Editing a nanobody against a CDI immunity protein

The target is a CDI immunity protein domain-containing protein from Coriobacteriia.

Target sequence: MKKMQIVLDEEKVLREGMHDLDKMQALIDEILVDEGKLVKGENGFYYPNDYEDGFVAFMSSALILSDYDWFLDNVDTWLWYNSDDYPEDACVEDAKEFFLRNRRKTA

Starting nanobody binder, numbered sequentially rather than by an antibody scheme: EVQLVESGGGLVQPGGSLRLSCAASGSNLRAAFMAWYRQAPGKGRELVAGIDDKKTTKYADSVKGRFTISRDNAKNTLYLQMNSLRPEDTAVYYCAFFIQGSGRFSFELYWGQGTLVTVSS

A model of the two together, with the target as the first chain:
């Protein structure tokens, strides 16, 4: 996994008034950067650091985020940019769709 | 249908050791990622350790040097060796598996029911 993008639904968060947008972003960064050791870029992108495998770091951090209703209910864009295992088919996966689908599986 | 069953929890004195196991039901499973998470009373769930299908590992800073994650792909079983246990390690420990489905990038996420670890004198 090369990078991950997370963008909150700012209009929804402000309209509903249940959460502080800046505080939500700070919590996301605490999980991904402080604990997960990912590198934050621009436009909601997060990258692997230079000394850890990106896949394990992304997956372990993503599972924590997916456990929070405040995150799943309010994320607009959550995309995984996969590795080049298939250069002609390099893909972007919708992590929001994946975790919402798996949220409905209670087994 | 895949089910994950944790075992190996219990009561142990500080400085003691425990070995947790998490076995997946079913055959021919391809787990791209497996991890242990823990949750203490009144706290959020946190990563303990993760391991991918290339056996690359990641540990929480609080457990590095004391805990070792491993997996047995033939048995679809995940392990956590916990040494030098401390009272702050007291939590319910959960395993999680990302299992590849039939399609490209088609993963399924499974959680175990949890096993309690209590570290107390």
């Amino acid at each position: 996994m090369k990078k991950m993008q997370i963008v909150l639904d700012e209009e929804k968060v402000l309209r509903e008034g249940m959460h502080d947008l800046d505080k939500m972003q700070a919590l996301i960064d605490e999980i991904l950067v402080d604990e997960g050791k990912l590198v934050k870029g621009e436009n909601g992108f997060y990258y692997p650091n230079d000394y850890e495998d990106g896949f394990v770091a992304f997956m372990s951090s993503a599972l924590i985020l997916s456990d929070y209703d405040w995150f799943l209910d309010n994320v607009d864009t959550w995309l995984w940019y996969n590795s080049d295992d298939y250069p002609e088919d390099a893909c972007v996966e919708d992590a929001k769709e994946f975790f919402l689908r798996n949220r409905r599986k209670t087994a | 249908e895949v089910q994950l069953v944790e075992s190996g929890g219990g009561l142990v004195q500080p400085g003691g050791s425990l070995r947790l196991s998490c076995a997946a039901s079913g055959s021919n499973l391809r787990a791209a990622f497996m991890a242990w998470y823990r949750q203490a009373p009144g706290k959020g769930r946190e990563l303990v350790a993760g391991i991918d299908d290339k056996k690359t590992t990641k540990y929480a800073d609080s457990v590095k040097g004391r805990f070792t994650i491993s997996r047995d792909n033939a048995k679809n079983t995940l392990y956590l060796q916990m040494n030098s246990l401390r009272p702050e390690d007291t939590a319910v420990y959960y395993c999680a598996f990302f299992i590849q489905g039939s399609g490209r990038f088609s993963f399924e996420l499974y959680w175990g029911q949890g096993t309690l670890v209590t570290v107390s004198s």

All structures and binding effects described here are computed predictions, not experimental measurements.

The edit p.Leu109Asp, in the binder's CDR3 loop, is predicted to strongly disfavor binding to the target. Leu109 rests against target Leu63, Phe99 and Asn102, whereas with aspartate no reliable bound arrangement emerges. The likely cause is the cost of stripping water from a charged group to press it against a largely hydrophobic patch. Leucine stays.

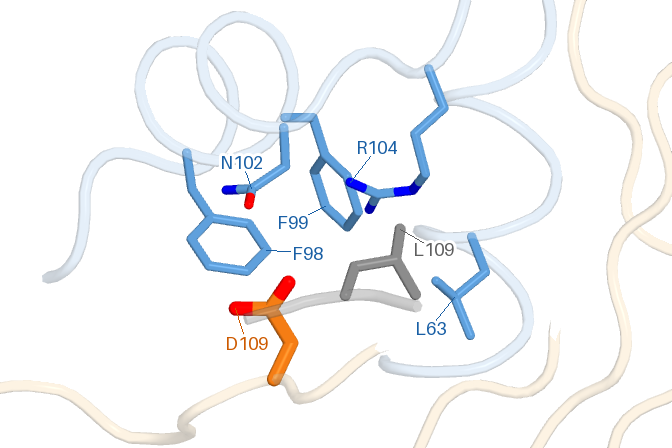
The edit p.Leu109Asp, with the old side chain in gray, the new one in orange, and target residues including Leu63, Phe99 and Asn102 in blue. The close-ups each come from a single predicted structure, whose polar contacts are dashed; the text counts only contacts that most of the models share.

Here p.Phe107Leu, also in CDR3, lowers predicted binding. Both side chains meet target Phe98, and binder Ala32 gains a contact with target Phe55. Keeping a neighbor need not mean keeping the fit: a broad aromatic ring probably covers target Phe98 better than leucine can. The edit is dropped.

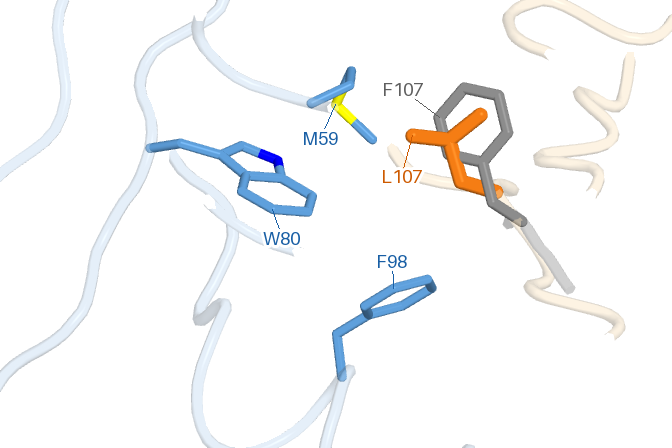
The edit p.Phe107Leu beside target Met59, Trp80 and Phe98.

With p.Thr57Ala + p.Phe105Tyr, binding is expected to decrease relative to the best design so far. In CDR2, binder position 57 loses a glancing touch with target Val56, and neighboring Lys58 loses its salt bridge to target Glu52. In CDR3, Phe105 lies against target Asn82, Cys91 and Glu93, but tyrosine keeps only Glu93. Its hydroxyl may displace the ring, although either edit could be responsible. Neither is kept.

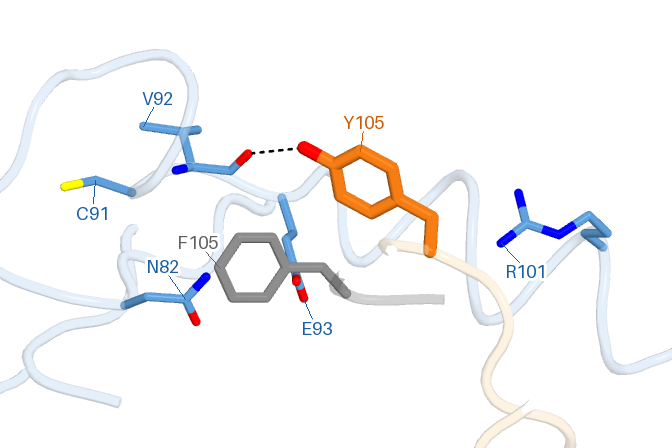
The edit p.Phe105Tyr near target Asn82, Cys91 and Glu93.

The edit p.Gly50Arg, within the binder's CDR2, strongly disfavors modelled binding. Gly50 just grazes target Val56, and the arginine variant cannot be placed on the target with confidence. Glycine has no side chain, so its light contact may conceal a space too tight for a long, charged residue. Glycine remains.

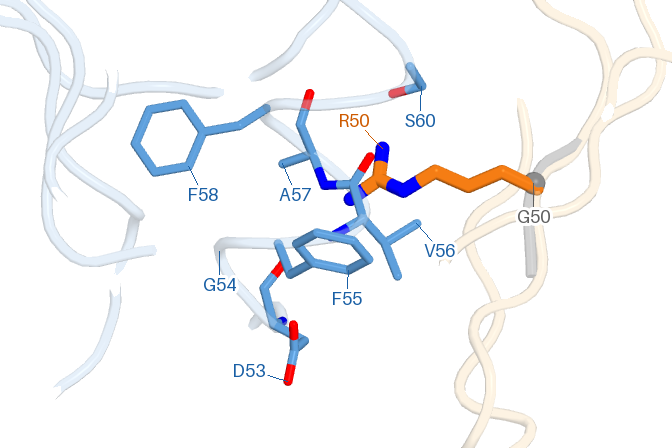
The edit p.Gly50Arg, laid onto the earlier design's pose, near target Val56, Ala57 and Ser60.

Here p.Phe33Tyr + p.Phe107Ala lowers computed binding. In CDR1, Tyr33 retains phenylalanine's contacts with target Val56, Met59, Ser60 and Leu63 but loses Phe55, while Ala107 hardly reaches target Phe98. Binder Ser102 and Gly103 gain backbone hydrogen bonds to target Tyr86 and Trp80, as contacts with target Asp53, Asn82 and Asn102 disappear. Losing the ring at 107 is a plausible cause, given the leucine result, but the effects cannot be separated. Both edits are discarded.

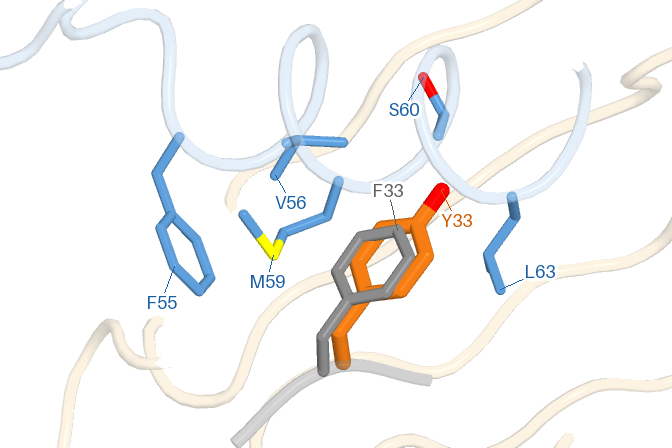
The edit p.Phe33Tyr among target Phe55, Val56, Met59, Ser60 and Leu63.

With p.Asp52Pro + p.Leu109Trp, binding is expected to fall far below that of the best design so far. Asp52, in CDR2, touches target Phe55 and Val56 and sits near the like-charged target Asp53. Removing that charge might relieve repulsion, yet the variant yields no dependable complex. Proline may distort the loop, or tryptophan may overfill leucine's place beside target Leu63 and Phe99. Neither goes forward.

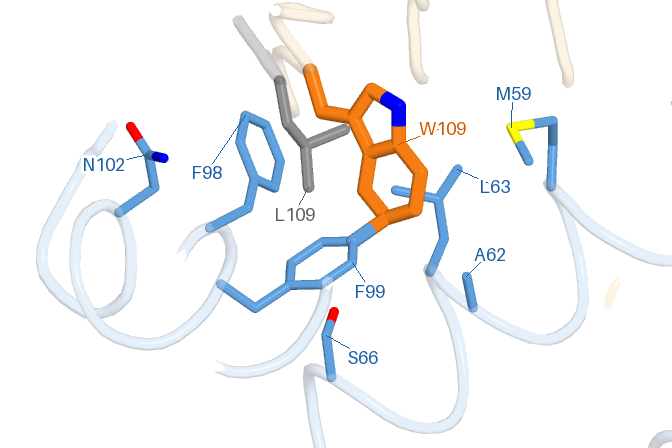
The edit p.Leu109Trp beside target Leu63, Phe98, Phe99 and Asn102.

The pair p.Thr57Ile + p.Lys58Leu, within CDR2, is predicted to favor binding. Binder position 57 only brushes target Val56 before and after. Lys58 has a hydrogen bond to the backbone of target Gly36, a salt bridge to Glu52, and packing against Gly36, Val56 and Ala57; leucine keeps only Ala57. Contacts with target Asp53 and Asn82 also go, so the contacts alone do not explain the gain. Leucine may be cheaper to bury than lysine, or isoleucine may steady the strand. Both edits enter the best design so far.

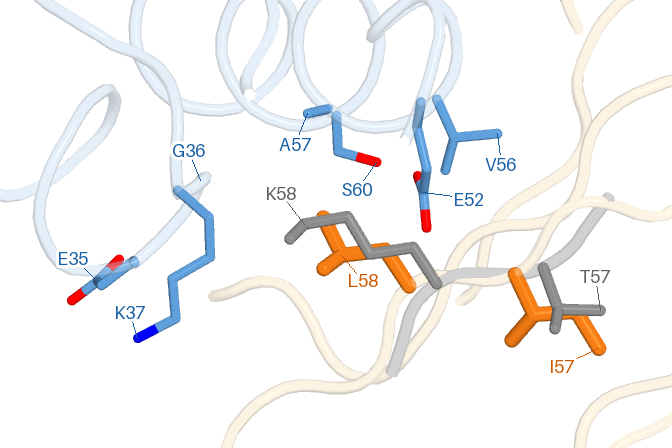
The edits p.Thr57Ile + p.Lys58Leu near target Gly36, Glu52, Val56 and Ala57.

Here p.Glu108Asp, in CDR3, keeps predicted binding about steady. Neither residue makes a lasting target contact in this comparison, which may be why shortening the side chain while preserving its charge matters little. Glutamate is retained.

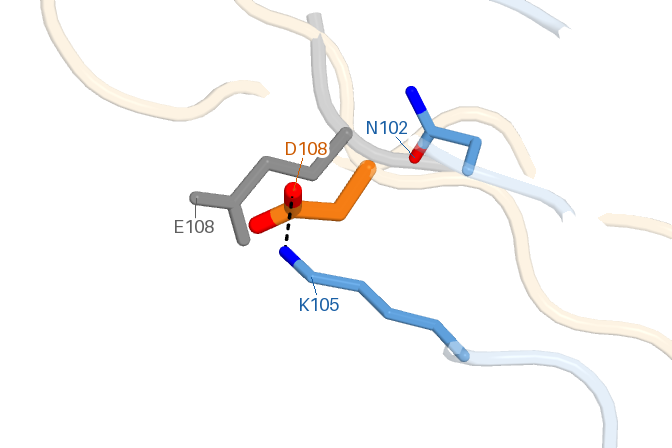
The edit p.Glu108Asp near target Asn102 and Lys105.

Once p.Phe107Ser is introduced, binding is expected to decrease. In the best design so far, binder Phe107 leans on target Phe55 and Phe98; serine scarcely meets Phe98, and binder Leu109 loses target Phe99. The backbone hydrogen bonds to target Tyr86 and Trp80 appear again, and binder Leu58 reaches target Val56, but these apparently cannot replace the aromatic packing. Phenylalanine stays.

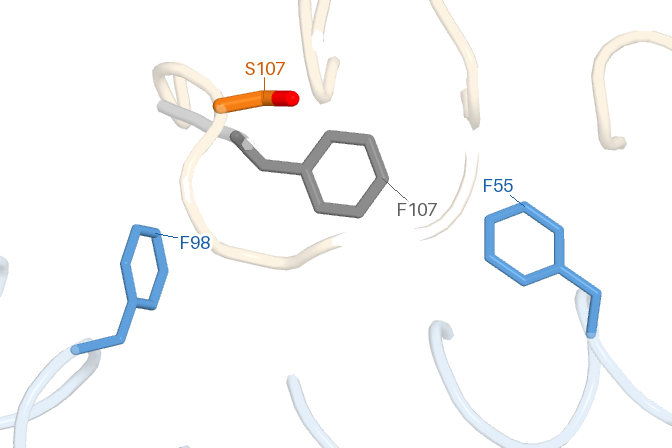
The edit p.Phe107Ser beside target Phe55 and Phe98.

The edit p.Phe98Leu, at the base of the binder's CDR3, favors modelled binding. The binder's phenylalanine contacts Met59, Leu63, Phe98 and Phe99 on the target's helices, while leucine touches only target Met59 and Phe98. Lost contacts do not explain an improvement, but perhaps the smaller hydrophobic side chain lets the surrounding residues settle with less strain. Leu98 joins the best design so far.

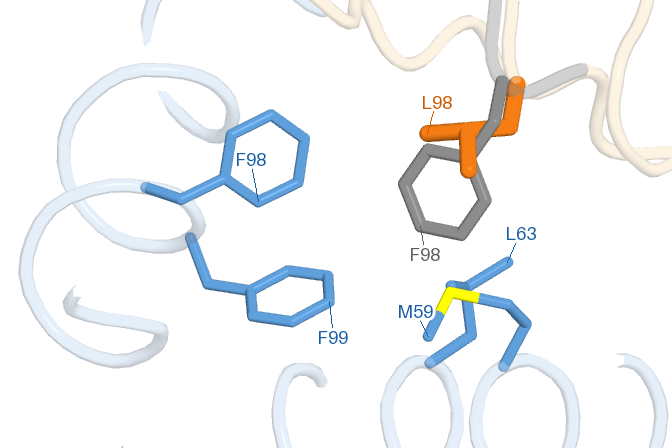
The binder edit p.Phe98Leu among target Met59, Leu63, Phe98 and Phe99.

Here p.Leu109Met leaves computed binding roughly unchanged. Methionine preserves contacts with target Leu63, Phe99 and Asn102, though not the one Leu109 now makes with target Phe98. Binder Leu98 gains target Leu63, while binder Arg45 loses its packing against target Asp67. A flexible hydrophobic residue of similar size seems to suit this patch, but Leu109 is kept.

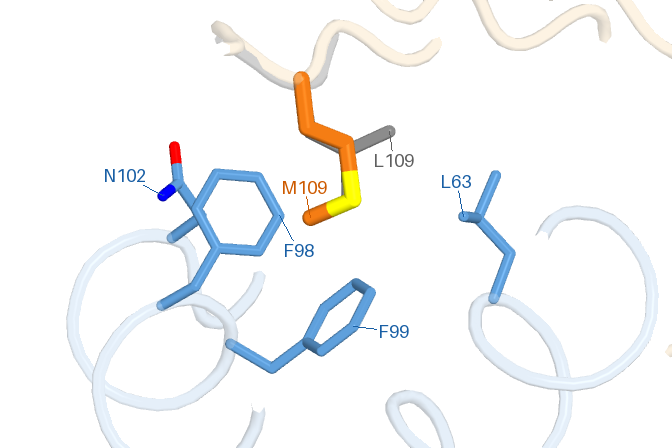
The edit p.Leu109Met beside target Leu63, Phe98, Phe99 and Asn102.

With p.Phe105Val + p.Phe107Val, binding is expected to drop relative to the best design so far. Binder Phe105 spans target Tyr86, Cys91 and Glu93, whereas valine holds none of them. Val107 still meets target Phe98; elsewhere, binder Arg104 loses target Tyr86 and binder Phe33 gains target Phe55. Valine probably lacks the reach of these rings, though each edit's share is unknown. Both are set aside.

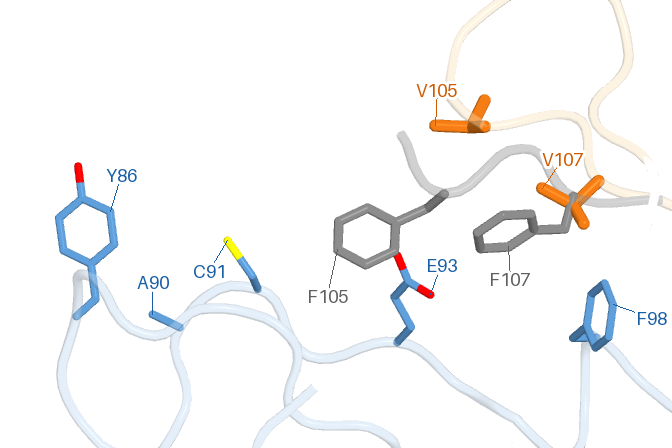
The edits p.Phe105Val + p.Phe107Val near target Tyr86, Cys91, Glu93 and Phe98.

The edit p.Leu98Tyr, within the binder's CDR3, is predicted to disfavor binding heavily. Tyrosine adds target Leu63 to leucine's contacts with target Met59 and Phe98, but binder Phe105, Phe107 and Leu109 lose target Cys91, Phe98 and Asn102, respectively. The order of leucine, then phenylalanine, then tyrosine suggests a cramped, nonpolar site where extra bulk and a hydroxyl disturb the rest of the loop. Leu98 remains.

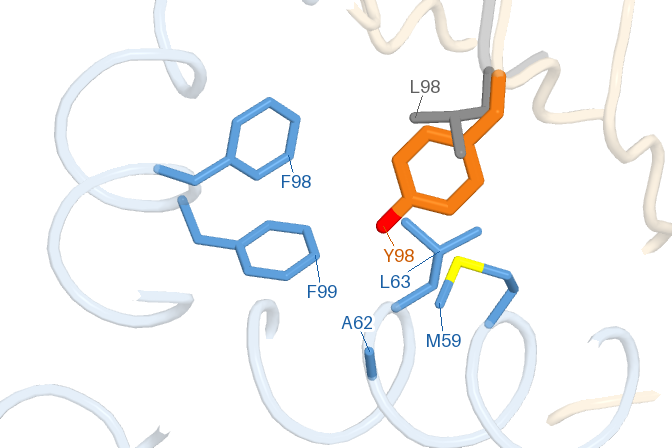
The edit p.Leu98Tyr among target Met59, Ala62, Leu63, Phe98 and Phe99.

Here p.Arg104Gln, in the binder's CDR3, holds predicted binding about level. Both side chains lie against target Tyr86, suggesting that this contact does not need a positive charge. Arginine is retained.

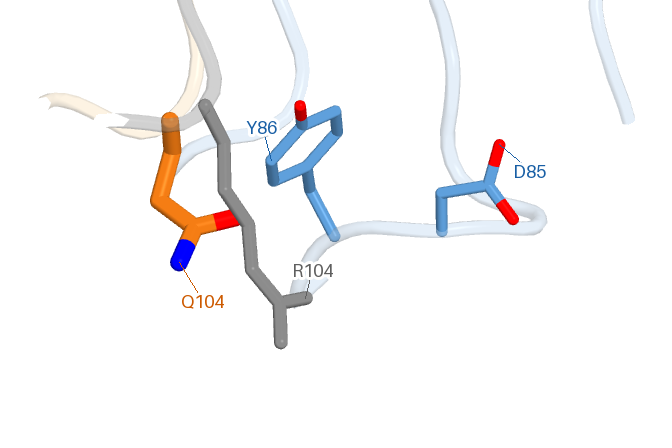
The edit p.Arg104Gln beside target Asp85 and Tyr86.

Once p.Leu58Gly is introduced, binding is expected to decrease. Binder Leu58 now covers target Val56 and Ala57, while glycine merely skims Val56. Contacts form elsewhere with target Phe55 and Asp53, but binder Arg104 and Phe105 both lose target Tyr86. Leucine therefore seems to offer useful nonpolar packing beyond simply lacking lysine's charge, and it stays.

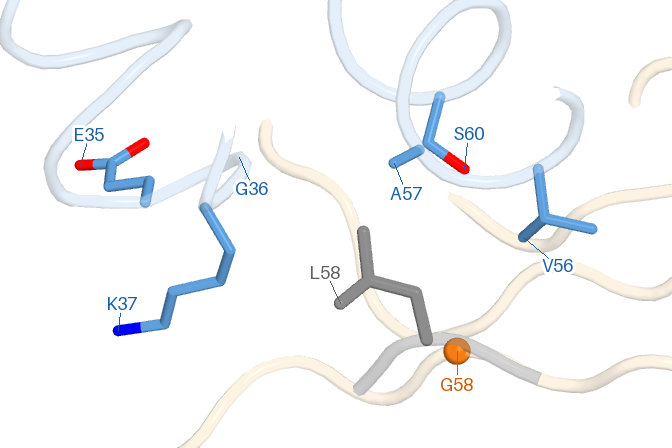
The edit p.Leu58Gly near target Gly36, Val56 and Ala57.

The edit p.Gly50Tyr, within CDR2, sharply disfavors computed binding. Binder Gly50 lightly touches target Val56 and Ser60, and tyrosine leaves no trustworthy bound arrangement. Since a neutral ring fares as poorly as charged arginine, crowding against the target helix is the likeliest shared cause. Glycine is kept.

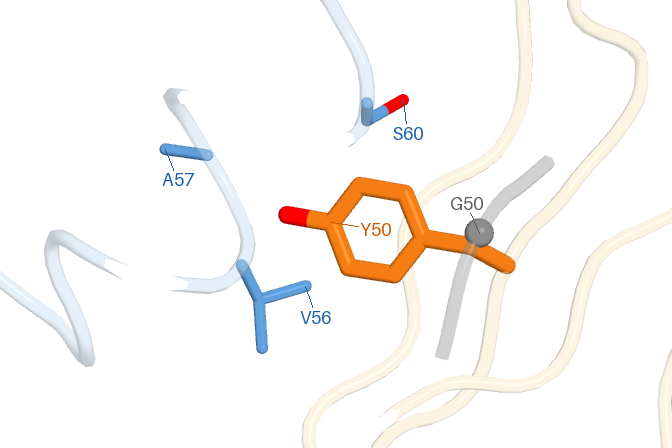
The edit p.Gly50Tyr beside target Val56, Ala57 and Ser60.

Here p.Glu108His keeps modelled binding roughly steady. In the best design so far, binder Glu108 forms a salt bridge with target Lys105. Histidine finds no stable partner, and binder Phe105 loses target Cys91. The bridge appears to contribute little, as is common when water competes for both charges. The edit is not adopted.

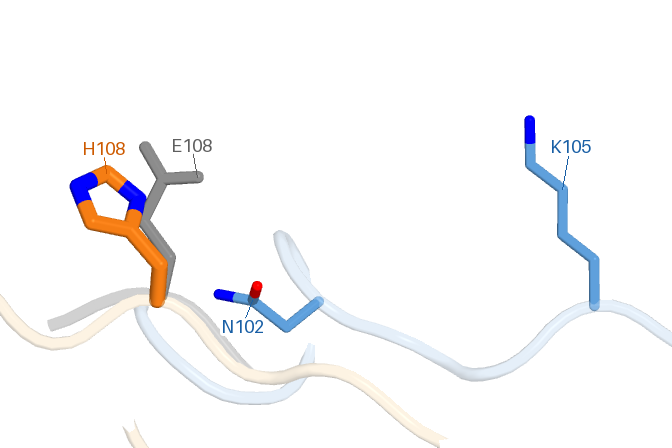
The edit p.Glu108His near target Asn102 and Lys105.

With p.Ala32Trp, in CDR1, binding is expected to stay about level with the best design so far. Alanine and tryptophan both contact target Phe55. The large ring gains no further partner, suggesting that there is room here but no pocket to fill. Alanine stays.

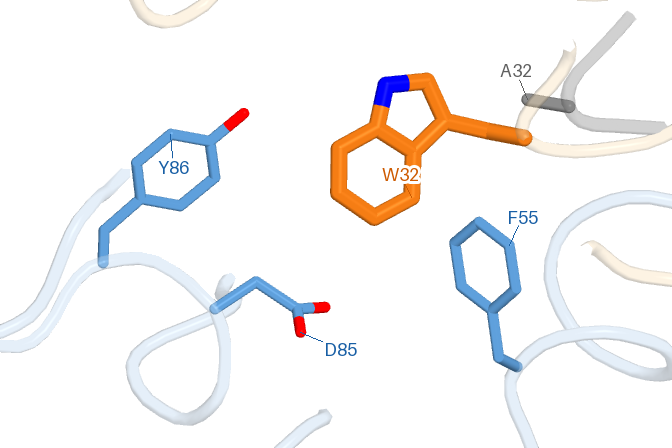
The edit p.Ala32Trp near target Phe55, Asp85 and Tyr86.

The best design overall carries p.Thr57Ile + p.Lys58Leu + p.Phe98Leu. It is predicted to bind far better than the starting nanobody, with a confidently modelled interface.

Final sequence: EVQLVESGGGLVQPGGSLRLSCAASGSNLRAAFMAWYRQAPGKGRELVAGIDDKKTILYADSVKGRFTISRDNAKNTLYLQMNSLRPEDTAVYYCAFLIQGSGRFSFELYWGQGTLVTVSS

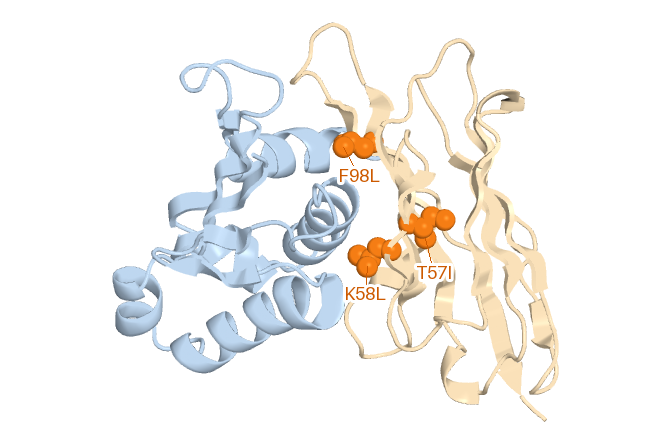
The whole final complex, with the target in pale blue, the binder in pale orange, and side chains that differ from the start as orange spheres.

The predictions favor a binder that covers the target's helical surface, from Phe55 to Ile64 and around Phe98 and Phe99, with hydrophobic side chains of fitting size. On the binder, that means leucine at 98, leucine or methionine at 109, phenylalanine at 107, and leucine at 58 alongside isoleucine at 57, whose separate effect is unknown. Binder Phe33 and Phe105 also make broad contacts, though they are edited only in pairs. The framework contributes packing through Tyr37, Leu47 and Trp111, and salt bridges from Arg45 and Asp61 to target Asp67 and Lys37, all untested by edits. Binder positions 32, 104 and 108 tolerate the replacements tried without benefit. The predictions argue against shrinking the ring at binder position 107 or removing the side chain at 58, and most strongly against bulk in place of Gly50, aspartate at 109 and tyrosine at 98.